Client: The target is a bacterial MPN domain-containing protein, possibly one domain of it, and the binder is a nanobody.

Target sequence: MNDAAAKLSITDWAKEDRPREKMLLKGVASLSNAELLAIILGSGSSKETAVALSQRILLSVDNDLNRLGKIEISKLIANFKGVGQAKAISIVACMELGKRRGNSGLAQRQQITCSLDIYKYFQPLMCDLPHEEFWILLLDRGNKIIDRVRISQGGVWETVVDSKIIFKEALLRLASGLVLCHNHPSGNLKPSEADDNVTNKIKEGAKCMDITVLDHIIVCEKTYYSYADEGKL

Starting nanobody: EVQLVESGGGLVQPGGSLRLSCAASGFTFSDYYMSWVRQAPGKGLEWVSYINKNGDKTNYADSVKGRFTISRDNSKNTLYLQMNSLRAEDTASYYCARGGRPYLRGGVWGQGTLVTVSS

Co-folded model of the target and the binder:
């Protein structure tokens, strides 16, 4: 497929092959480096698509993103027709943000070693909420945080927790561990019967999937309740 | 640096008693539940007991209930395990660990102290 694909503008392509549309339909991980760079460039030149231009830029550095990150603006402009000052700045800015992200926090995920770690993680997210929210914390086998997910946001008087959604999120990330977390705006730390029932339901389901429910934390303004610490888990 | 250092292990005859200590440093000891965990030679880890922050709530594995007593002294940053009526199957390396049973995997614990129960 030599010249035919190079002659078509991206708007002539199927939607699932266009970089922006592909990202929306299939997720960012589905895109090649050239497709990601094409989105950053925004457009190609009169002679080639943004994807084709991005491929040429990447080939000039042997597809090595570290080398791409070292190219100066002036060299990008000089070496690549279709890359003016604005596009070159966008490439350099993107690479600098990537470099800073890689250096932030030593790029290591926080490890959970006790209930207090979970409380400190969620307290800033939940301490001022006027209503109940139910969240999960997803963990790997070393109890390092994979992700956090809000499961429900109820009105003033109720929260609905759907176990199917909890397990969908856990399985999508291949979590080995699960923490349940919600807040009581009233300040009452005691678990309700509904809290106990949800905890037991999720524990039973998780067992079948080899997922460990590590804890259930109830967050209040300045303190918390831990099912694990209190022996109810 | 967070540290847990166990001591008090040794050789004891069946029916004997032994008291283990765990000195904690590098963190606010009174903020944490604490556990004892043991590992018999060639076997996996077995959780033994835990104690809450204030020391007024405890829990024990069925294998040690009535024989072992966990306690803590928050003024000395020290966790204790009093082991009475020791049996051969209690032979193990005993580890002090920060946190309750669910938090032991990937958690903070010490290097262990060996307890051998033998005639």
């Amino acid at each position: 497929m030599n010249d035919a694909a190079a002659k078509l503008s991206i708007t002539d392509w199927a939607k699932e092959d266009r970089p922006r549309e592909k990202m929306l339909l299939k997720g960012v991980a589905s895109l090649s480096n050239a497709e990601l760079l094409a989105i950053i460039l925004g457009s190609g030149s009169s002679k080639e698509t943004a994807v084709a231009l991005s491929q040429r830029i990447l080939l000039s550095v042997d597809n090595d993103l570290n080398r791409l990150g070292k190219i100066e603006i002036s060299k990008l402009i000089a070496n690549f027709k279709g890359v003016g000052q604005a596009k070159a700045i966008s490439i350099v800015a993107c690479m600098e943000l990537g470099k800073r992200r890689g250096n932030s926090g030593l790029a290591q995920r926080q490890q959970i070693t006790c209930s207090l770690d979970i409380y400190k993680y969620f307290q800033p997210l939940m301490c001022d909420l006027p209503h109940e929210e139910f969240w999960i914390l997803l963990l790997d086998r070393g109890n390092k945080i994979i992700d956090r997910v809000r499961i429900s946001q109820g009105g003033v008087w109720e929260t609905v927790v759907d176990s199917k959604i909890i397990f969908k999120e856990a399985l999508l990330r291949l979590a080995s561990g699960l923490v349940l977390c919600h807040n009581h705006p009233s300040g009452n730390l005691k678990p309700s019967e509904a809290d106990d029932n949800v905890t037991n339901k999720i524990k039973e389901g998780a067992k079948c999937m080899d997922i460990t429910v590590l804890d259930h934390i109830i967050v209040c303004e300045k303190t918390y309740y831990s099912y694990a610490d209190e022996g109810k888990l | 640096e967070v540290q847990l250092v166990e001591s008090g292990g040794g050789l004891v005859q069946p029916g004997g008693s032994l008291r283990l200590s765990c000195a904690a440093s590098g963190f606010t000891f009174s903020d944490y539940y604490m556990s004892w965990v043991r590992q018999a030679p060639g076997k996996g880890l077995e959780w033994v007991s835990y104690i809450n922050k204030n020391g007024d709530k405890t829990n024990y594995a069925d294998s040690v209930k009535g024989r072992f007593t966990i306690s803590r002294d928050n003024s000395k940053n020290t966790l204790y395990l009093q082991m009475n009526s020791l049996r051969a199957e209690d032979t193990a390396s005993y580890y002090c660990a920060r946190g309750g049973r669910p938090y032991l995997r990937g958690g903070v614990w010490g290097q262990g102290t060996l307890v051998t129960v033998s005639s």

How does it sit?

Consultant: Every structure and binding effect here is computed, not measured. Numbering is sequential along each chain, not an antibody scheme, and residues I mention from 111 upward are the target's.

In CDR3, Tyr103 lies against target residues Ile112 through Ser115, Ile118, Leu214 and Asp215, hydrogen-bonding to the last. Arg98 bonds to Thr113, and Pro102 rests on Ala228. In CDR1, Asp31 touches Leu116, Tyr32 touches Cys114, and Tyr33 bonds to Glu230 and the Asp229 backbone. Lys57 in CDR2 forms a salt bridge with Glu230.

Client: Does R98D/Y103N compromise recognition of the target?

Consultant: Yes, predicted recognition suffers, and no reliable pose emerges. Aspartate reverses the charge of the residue that bonded to Thr113, while asparagine is probably too small to cover Tyr103's patch. Either could be responsible.

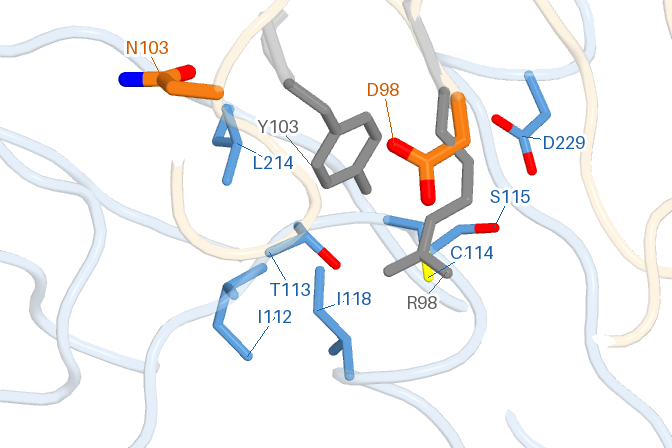
R98D/Y103N laid onto the earlier pose near target Thr113, Ile118 and Leu214, with old side chains gray, new ones orange and target residues blue. Throughout, dashed lines are the polar contacts of just the one model drawn; the text counts only contacts that most of the models share.

Client: Is Y33E/R98E affinity-enhancing, affinity-reducing or neutral?

Consultant: Affinity-reducing in the prediction, with no settled placement. Glu33 would put a negative charge where tyrosine met the acidic Asp229 and Glu230, so repulsion is plausible. Arg98, the partner of Thr113, is replaced too.

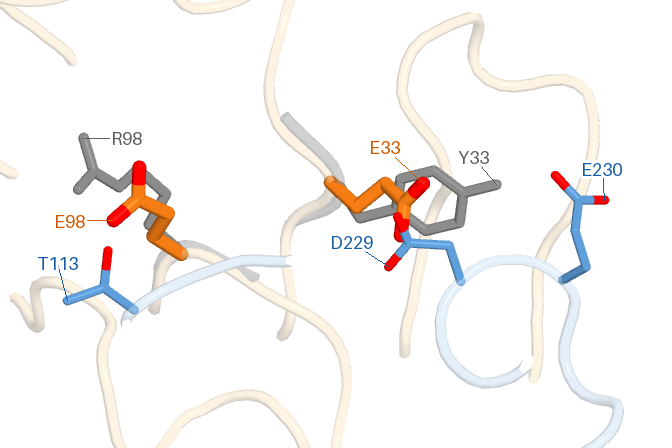
Y33E/R98E laid onto the earlier pose beside target Thr113, Asp229 and Glu230.

Client: What does Y32N/Y103W do to binding?

Consultant: It weakens predicted binding and leaves the pose uncertain. Asparagine removes the ring that lay on Cys114, and tryptophan is bulkier than Tyr103 and lacks its hydroxyl. I can't separate their effects.

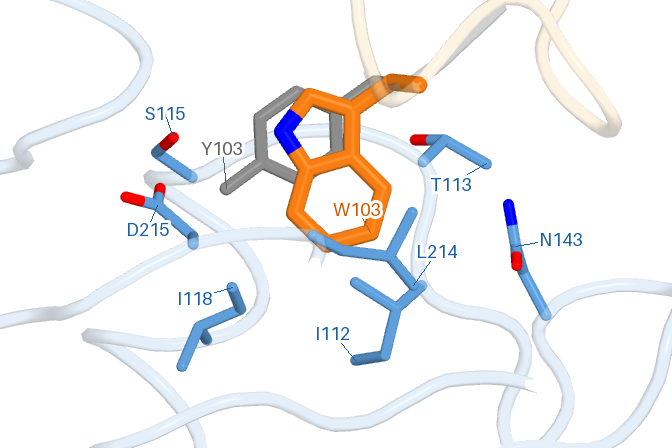
Y103W amid target Ile112, Ile118, Leu214 and Asp215.

Client: Does Y32N/Y103H impair recognition?

Consultant: Yes, modelled recognition declines, again without a dependable pose. Histidine's shorter ring may be unable to reach Asp215 while covering Ile118 and Leu214, though Asn32 again clouds the comparison.

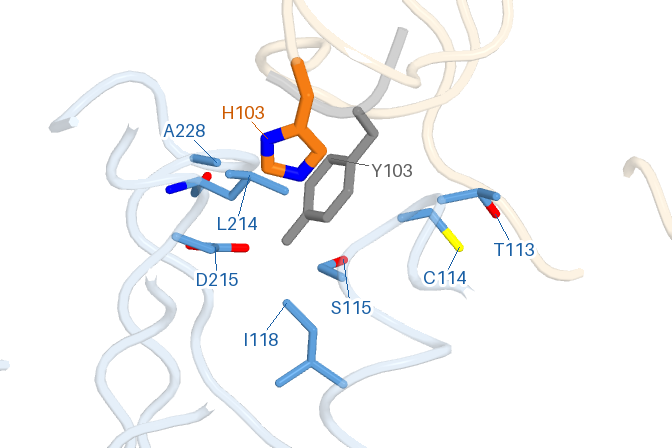
Y103H near target Ile118, Leu214 and Asp215.

Client: How would you classify G100S?

Consultant: As predicted to enhance affinity. Gly100 in CDR3 had no lasting contact, whereas serine sits against Asp229 and hydrogen-bonds to it; a small hydroxyl suits an acidic neighbour. The binder's Tyr50 also gains a bond to the Gly231 backbone, while backbone bonds from Tyr33 to Asp229 and Arg105 to Asn143 disappear. This becomes the current lead.

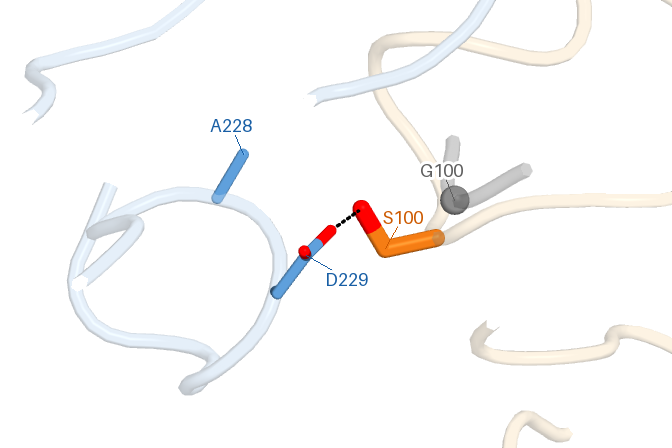
G100S beside target Ala228 and Asp229.

Client: What does P102A/G106A do to binding?

Consultant: It strengthens computed binding, and both changes carry forward. In the current lead, Pro102 presses on Leu214, Ala228 and Leu233, while alanine only grazes the first two. Position 106 trades a backbone bond to Gln111 for packing against Asn143. These contacts don't readily explain the gain; CDR3 may simply adopt a better shape.

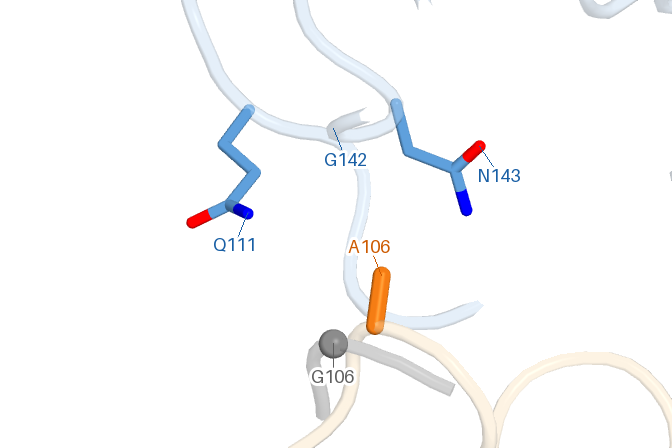
G106A next to target Gln111, Gly142 and Asn143.

Client: Does S100G/A106G compromise recognition?

Consultant: Yes, it is expected to. Gly106 recovers the Gln111 bond but gives up Asn143, and Gly100 loses the hydrogen bond to Asp229, hardly reaching it. Two glycines may also loosen the loop.

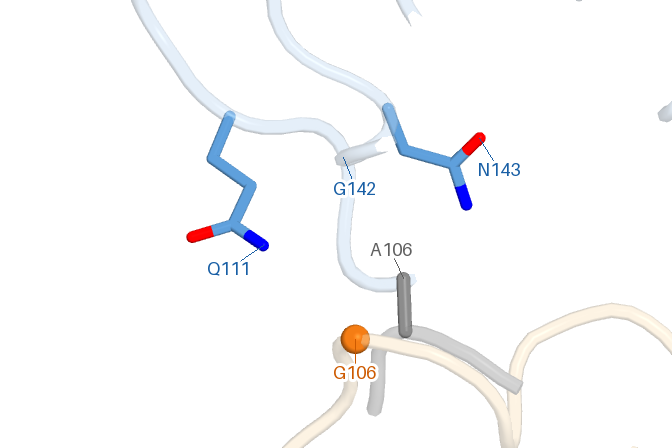
A106G next to target Gln111, Gly142 and Asn143.

Client: Which class does S100R/Y103F fall into?

Consultant: Strongly affinity-reducing, by prediction, with no trustworthy pose. Arginine complements Asp229 in charge but may be too long for serine's spot, and phenylalanine has no side-chain group to hydrogen-bond with Asp215.

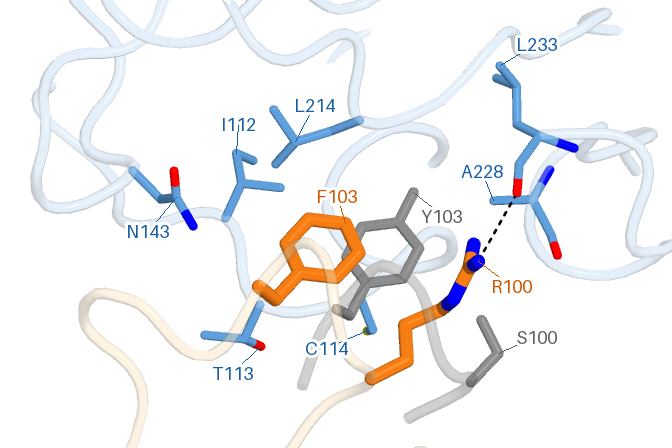
S100R/Y103F among target Ile112, Cys114, Leu214 and Ala228.

Client: What does Y103F do alone?

Consultant: It sharply weakens predicted binding, and the pose is again unresolved. Only the hydroxyl is removed, so I infer that the bond to Asp215 helps anchor the ring on its partly hydrophobic patch. The previous candidate's drop needs no contribution from Arg100.

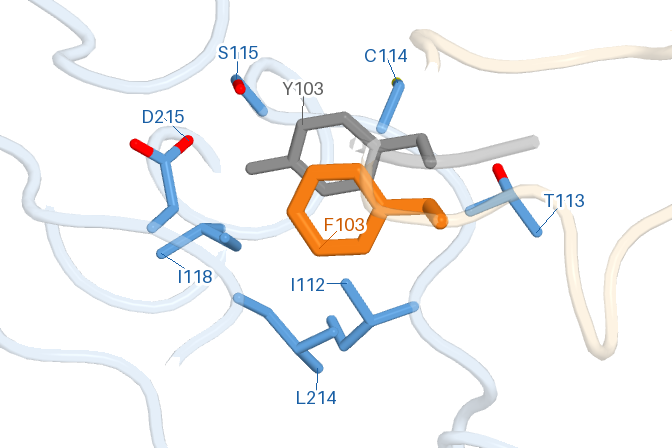
Y103F surrounded by target Ile112, Ile118, Leu214 and Asp215.

Client: Does S100G/A102P hurt recognition?

Consultant: Yes, severely in the model. Proline restores packing against Leu214 and Ala228, but glycine forfeits the Asp229 bond. The added packing evidently doesn't compensate.

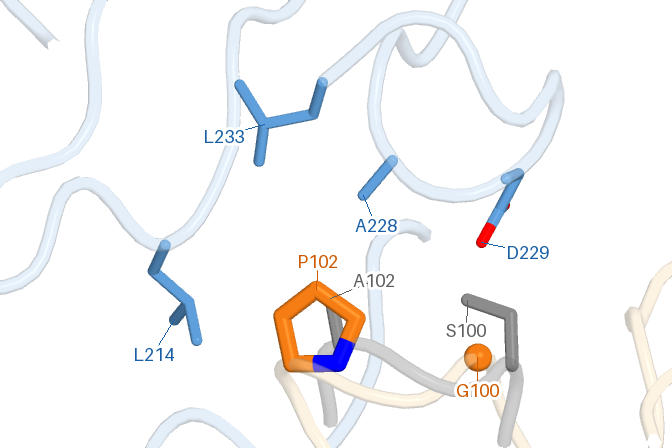
S100G/A102P facing target Leu214, Ala228, Asp229 and Leu233.

Client: How do you classify S100G by itself?

Consultant: Affinity-reducing, as computed. Serine's bond and packing at Asp229 shrink to a glancing contact, confirming its value in the model. The drop is smaller than with A102P added, which suggests alanine suits 102 better here, perhaps because proline constrains the backbone just before Tyr103.

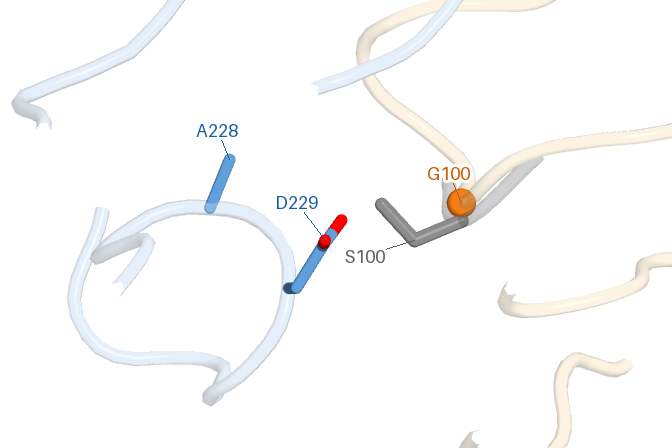
S100G beside target Ala228 and Asp229.

Client: What does R105K/G107A do to binding?

Consultant: It strengthens predicted binding, making this candidate the current lead. Arg105 only skimmed Thr212, whereas lysine hydrogen-bonds to the Arg141 backbone, a likely carbonyl partner for its amine. Ala107 brushes Thr113, where glycine had no stable contact, and Ala106 now also rests on Gln111. The two changes can't be credited separately.

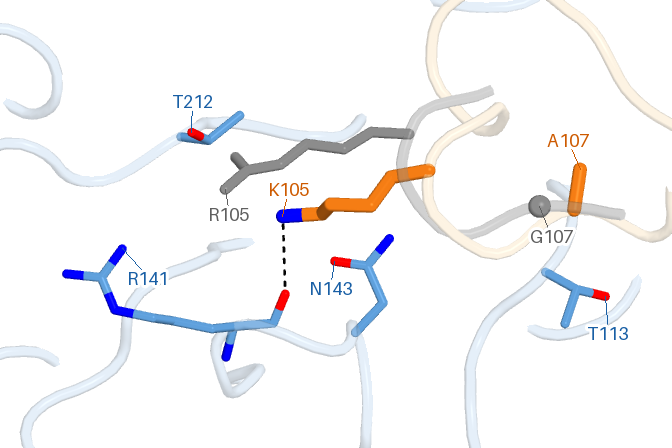
R105K/G107A near target Thr113, Arg141, Asn143 and Thr212.

Client: Does K53R/N54G compromise recognition?

Consultant: No, predicted recognition is essentially unaffected, so the current lead stays. In CDR2, arginine keeps the hydrogen bond that Lys53 makes to Tyr224, and neither residue at 54 holds a contact with the target.

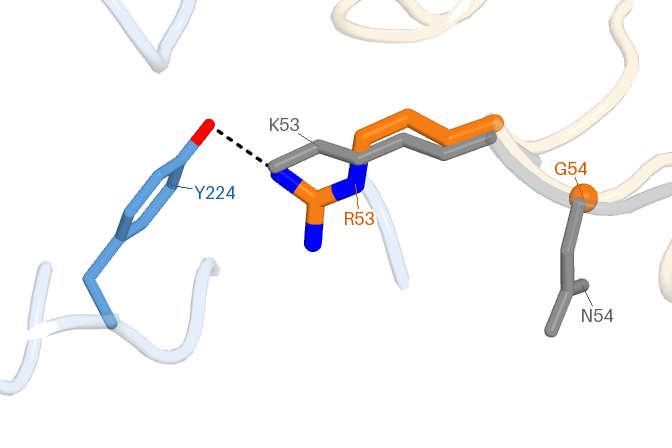
K53R/N54G near target Tyr224.

Client: How would you class Y103M/A107K?

Consultant: Heavily affinity-reducing in the prediction, with no convincing pose. Methionine is hydrophobic but offers neither a ring nor a hydroxyl for Asp215, consistent with the phenylalanine result. Lys107 might also crowd Thr113.

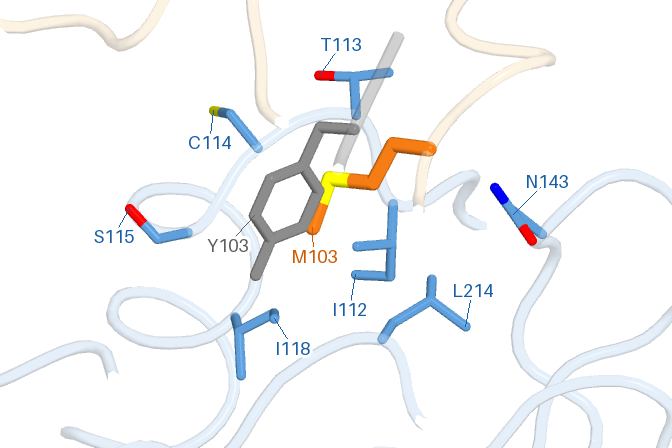
Y103M among target Ile112, Cys114, Ile118 and Leu214.

Client: What does Y32P/K53R do to binding?

Consultant: It weakens modelled binding. Tyr32 lay against Cys114 and Leu116, while proline just skims Leu116. Arg53 leans on Tyr224 and bonds to its backbone, and the binder gains contacts from Asp31 to Leu116 and Arg98 to Thr113. The thinner packing at 32 may outweigh these.

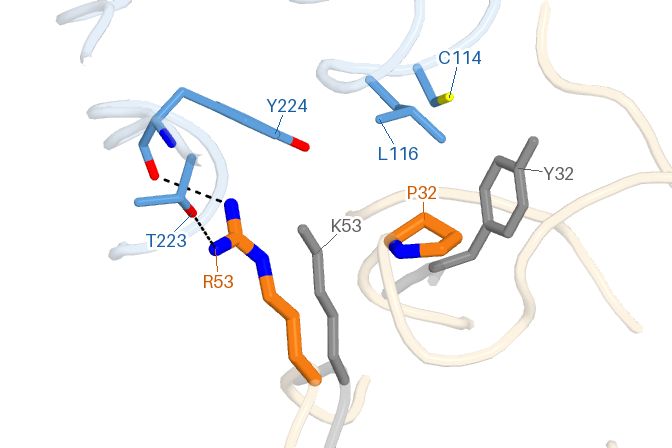
Y32P/K53R beside target Cys114, Leu116, Thr223 and Tyr224.

Client: Does Y50W/A107G impair recognition?

Consultant: Yes, according to the prediction. Tyr50 in CDR2 now bonds to the Asp229 backbone, and tryptophan loses that bond, scarcely meeting the residue. Position 107 brushes Thr113 either way, so I suspect the tryptophan, though neither change is isolated.

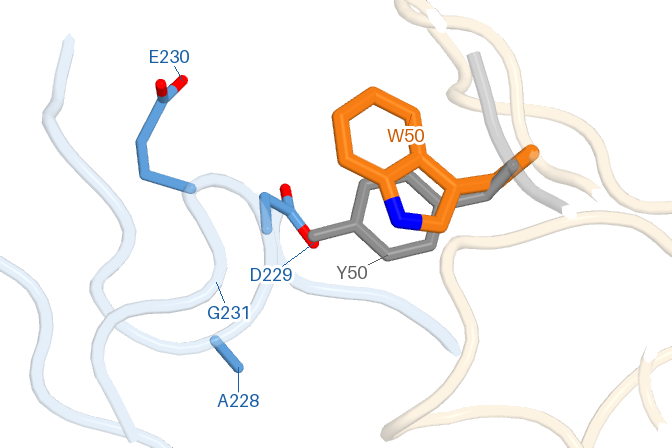
Y50W near target Ala228, Asp229, Glu230 and Gly231.

Client: Is Y32P/Y33A enhancing, reducing or neutral?

Consultant: It is predicted to enhance affinity, and both changes are kept. This time Pro32 holds both Cys114 and Leu116. Ala33 gives up tyrosine's bond to Glu230 but stays against Asp229 and bonds to it through its own backbone. The binder's Phe27 and Asp31 gain packing on Leu116, and Asp31 adds a backbone bond to Tyr224, while a Lys53 bond to Tyr224 and the Lys57 salt bridge go. Since proline fared worse alongside Arg53 and Tyr33, the smaller neighbour may let CDR1 settle closer.

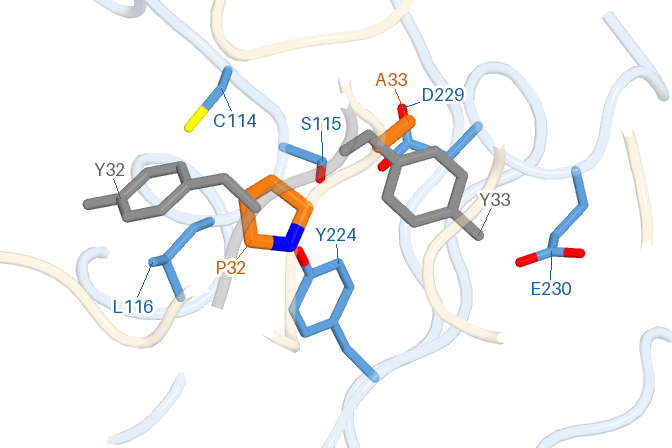
Y32P/Y33A facing target Cys114, Leu116, Tyr224, Asp229 and Glu230.

Client: Which design is best overall?

Consultant: That last candidate, carrying Y32P/Y33A/G100S/P102A/R105K/G106A/G107A. Its predicted binding is far better than the start's, and the modelled interface is confident.

Final nanobody: EVQLVESGGGLVQPGGSLRLSCAASGFTFSDPAMSWVRQAPGKGLEWVSYINKNGDKTNYADSVKGRFTISRDNSKNTLYLQMNSLRAEDTASYYCARGSRAYLKAAVWGQGTLVTVSS

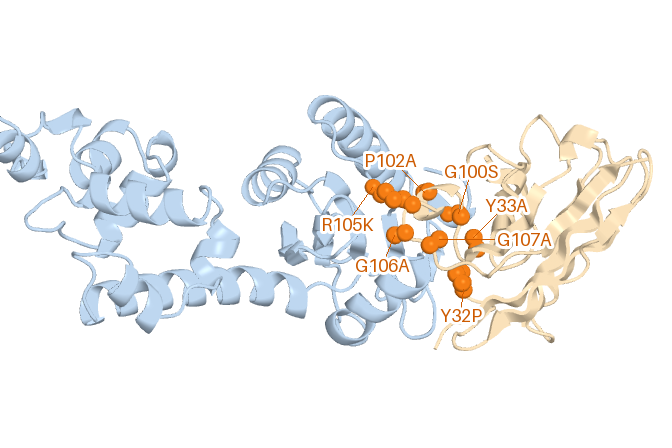
The whole final complex, with the target pale blue, the binder pale orange and side chains that differ from the start as orange spheres.

Client: What does this target want from a binder?

Consultant: The predictions favor tyrosine at 103 above all, with its ring against Ile112 through Ser115, Ile118 and Leu214, and a hydrogen bond to Asp215. They also favor hydrogen-bond donors around Asp229: Ser100, Tyr50 and the Ala33 backbone. Ser100 and Tyr103 have the clearest support, since each is changed alone.

From combined changes, they favor compact Pro32 and Ala33 together, with the former against Cys114 and Leu116, alanines at 102, 106 and 107, and Lys105 reaching the Arg141 backbone. In the final model, Arg98 bonds to Thr113 and forms a salt bridge with Asp117, while Lys53 bonds to Thr223 and the Tyr224 backbone.

They argue against replacing Tyr103, even with phenylalanine, and against glycine at 100 or proline at 102. More tentatively, they disfavor acidic residues at 33 or 98 and tryptophan at 50.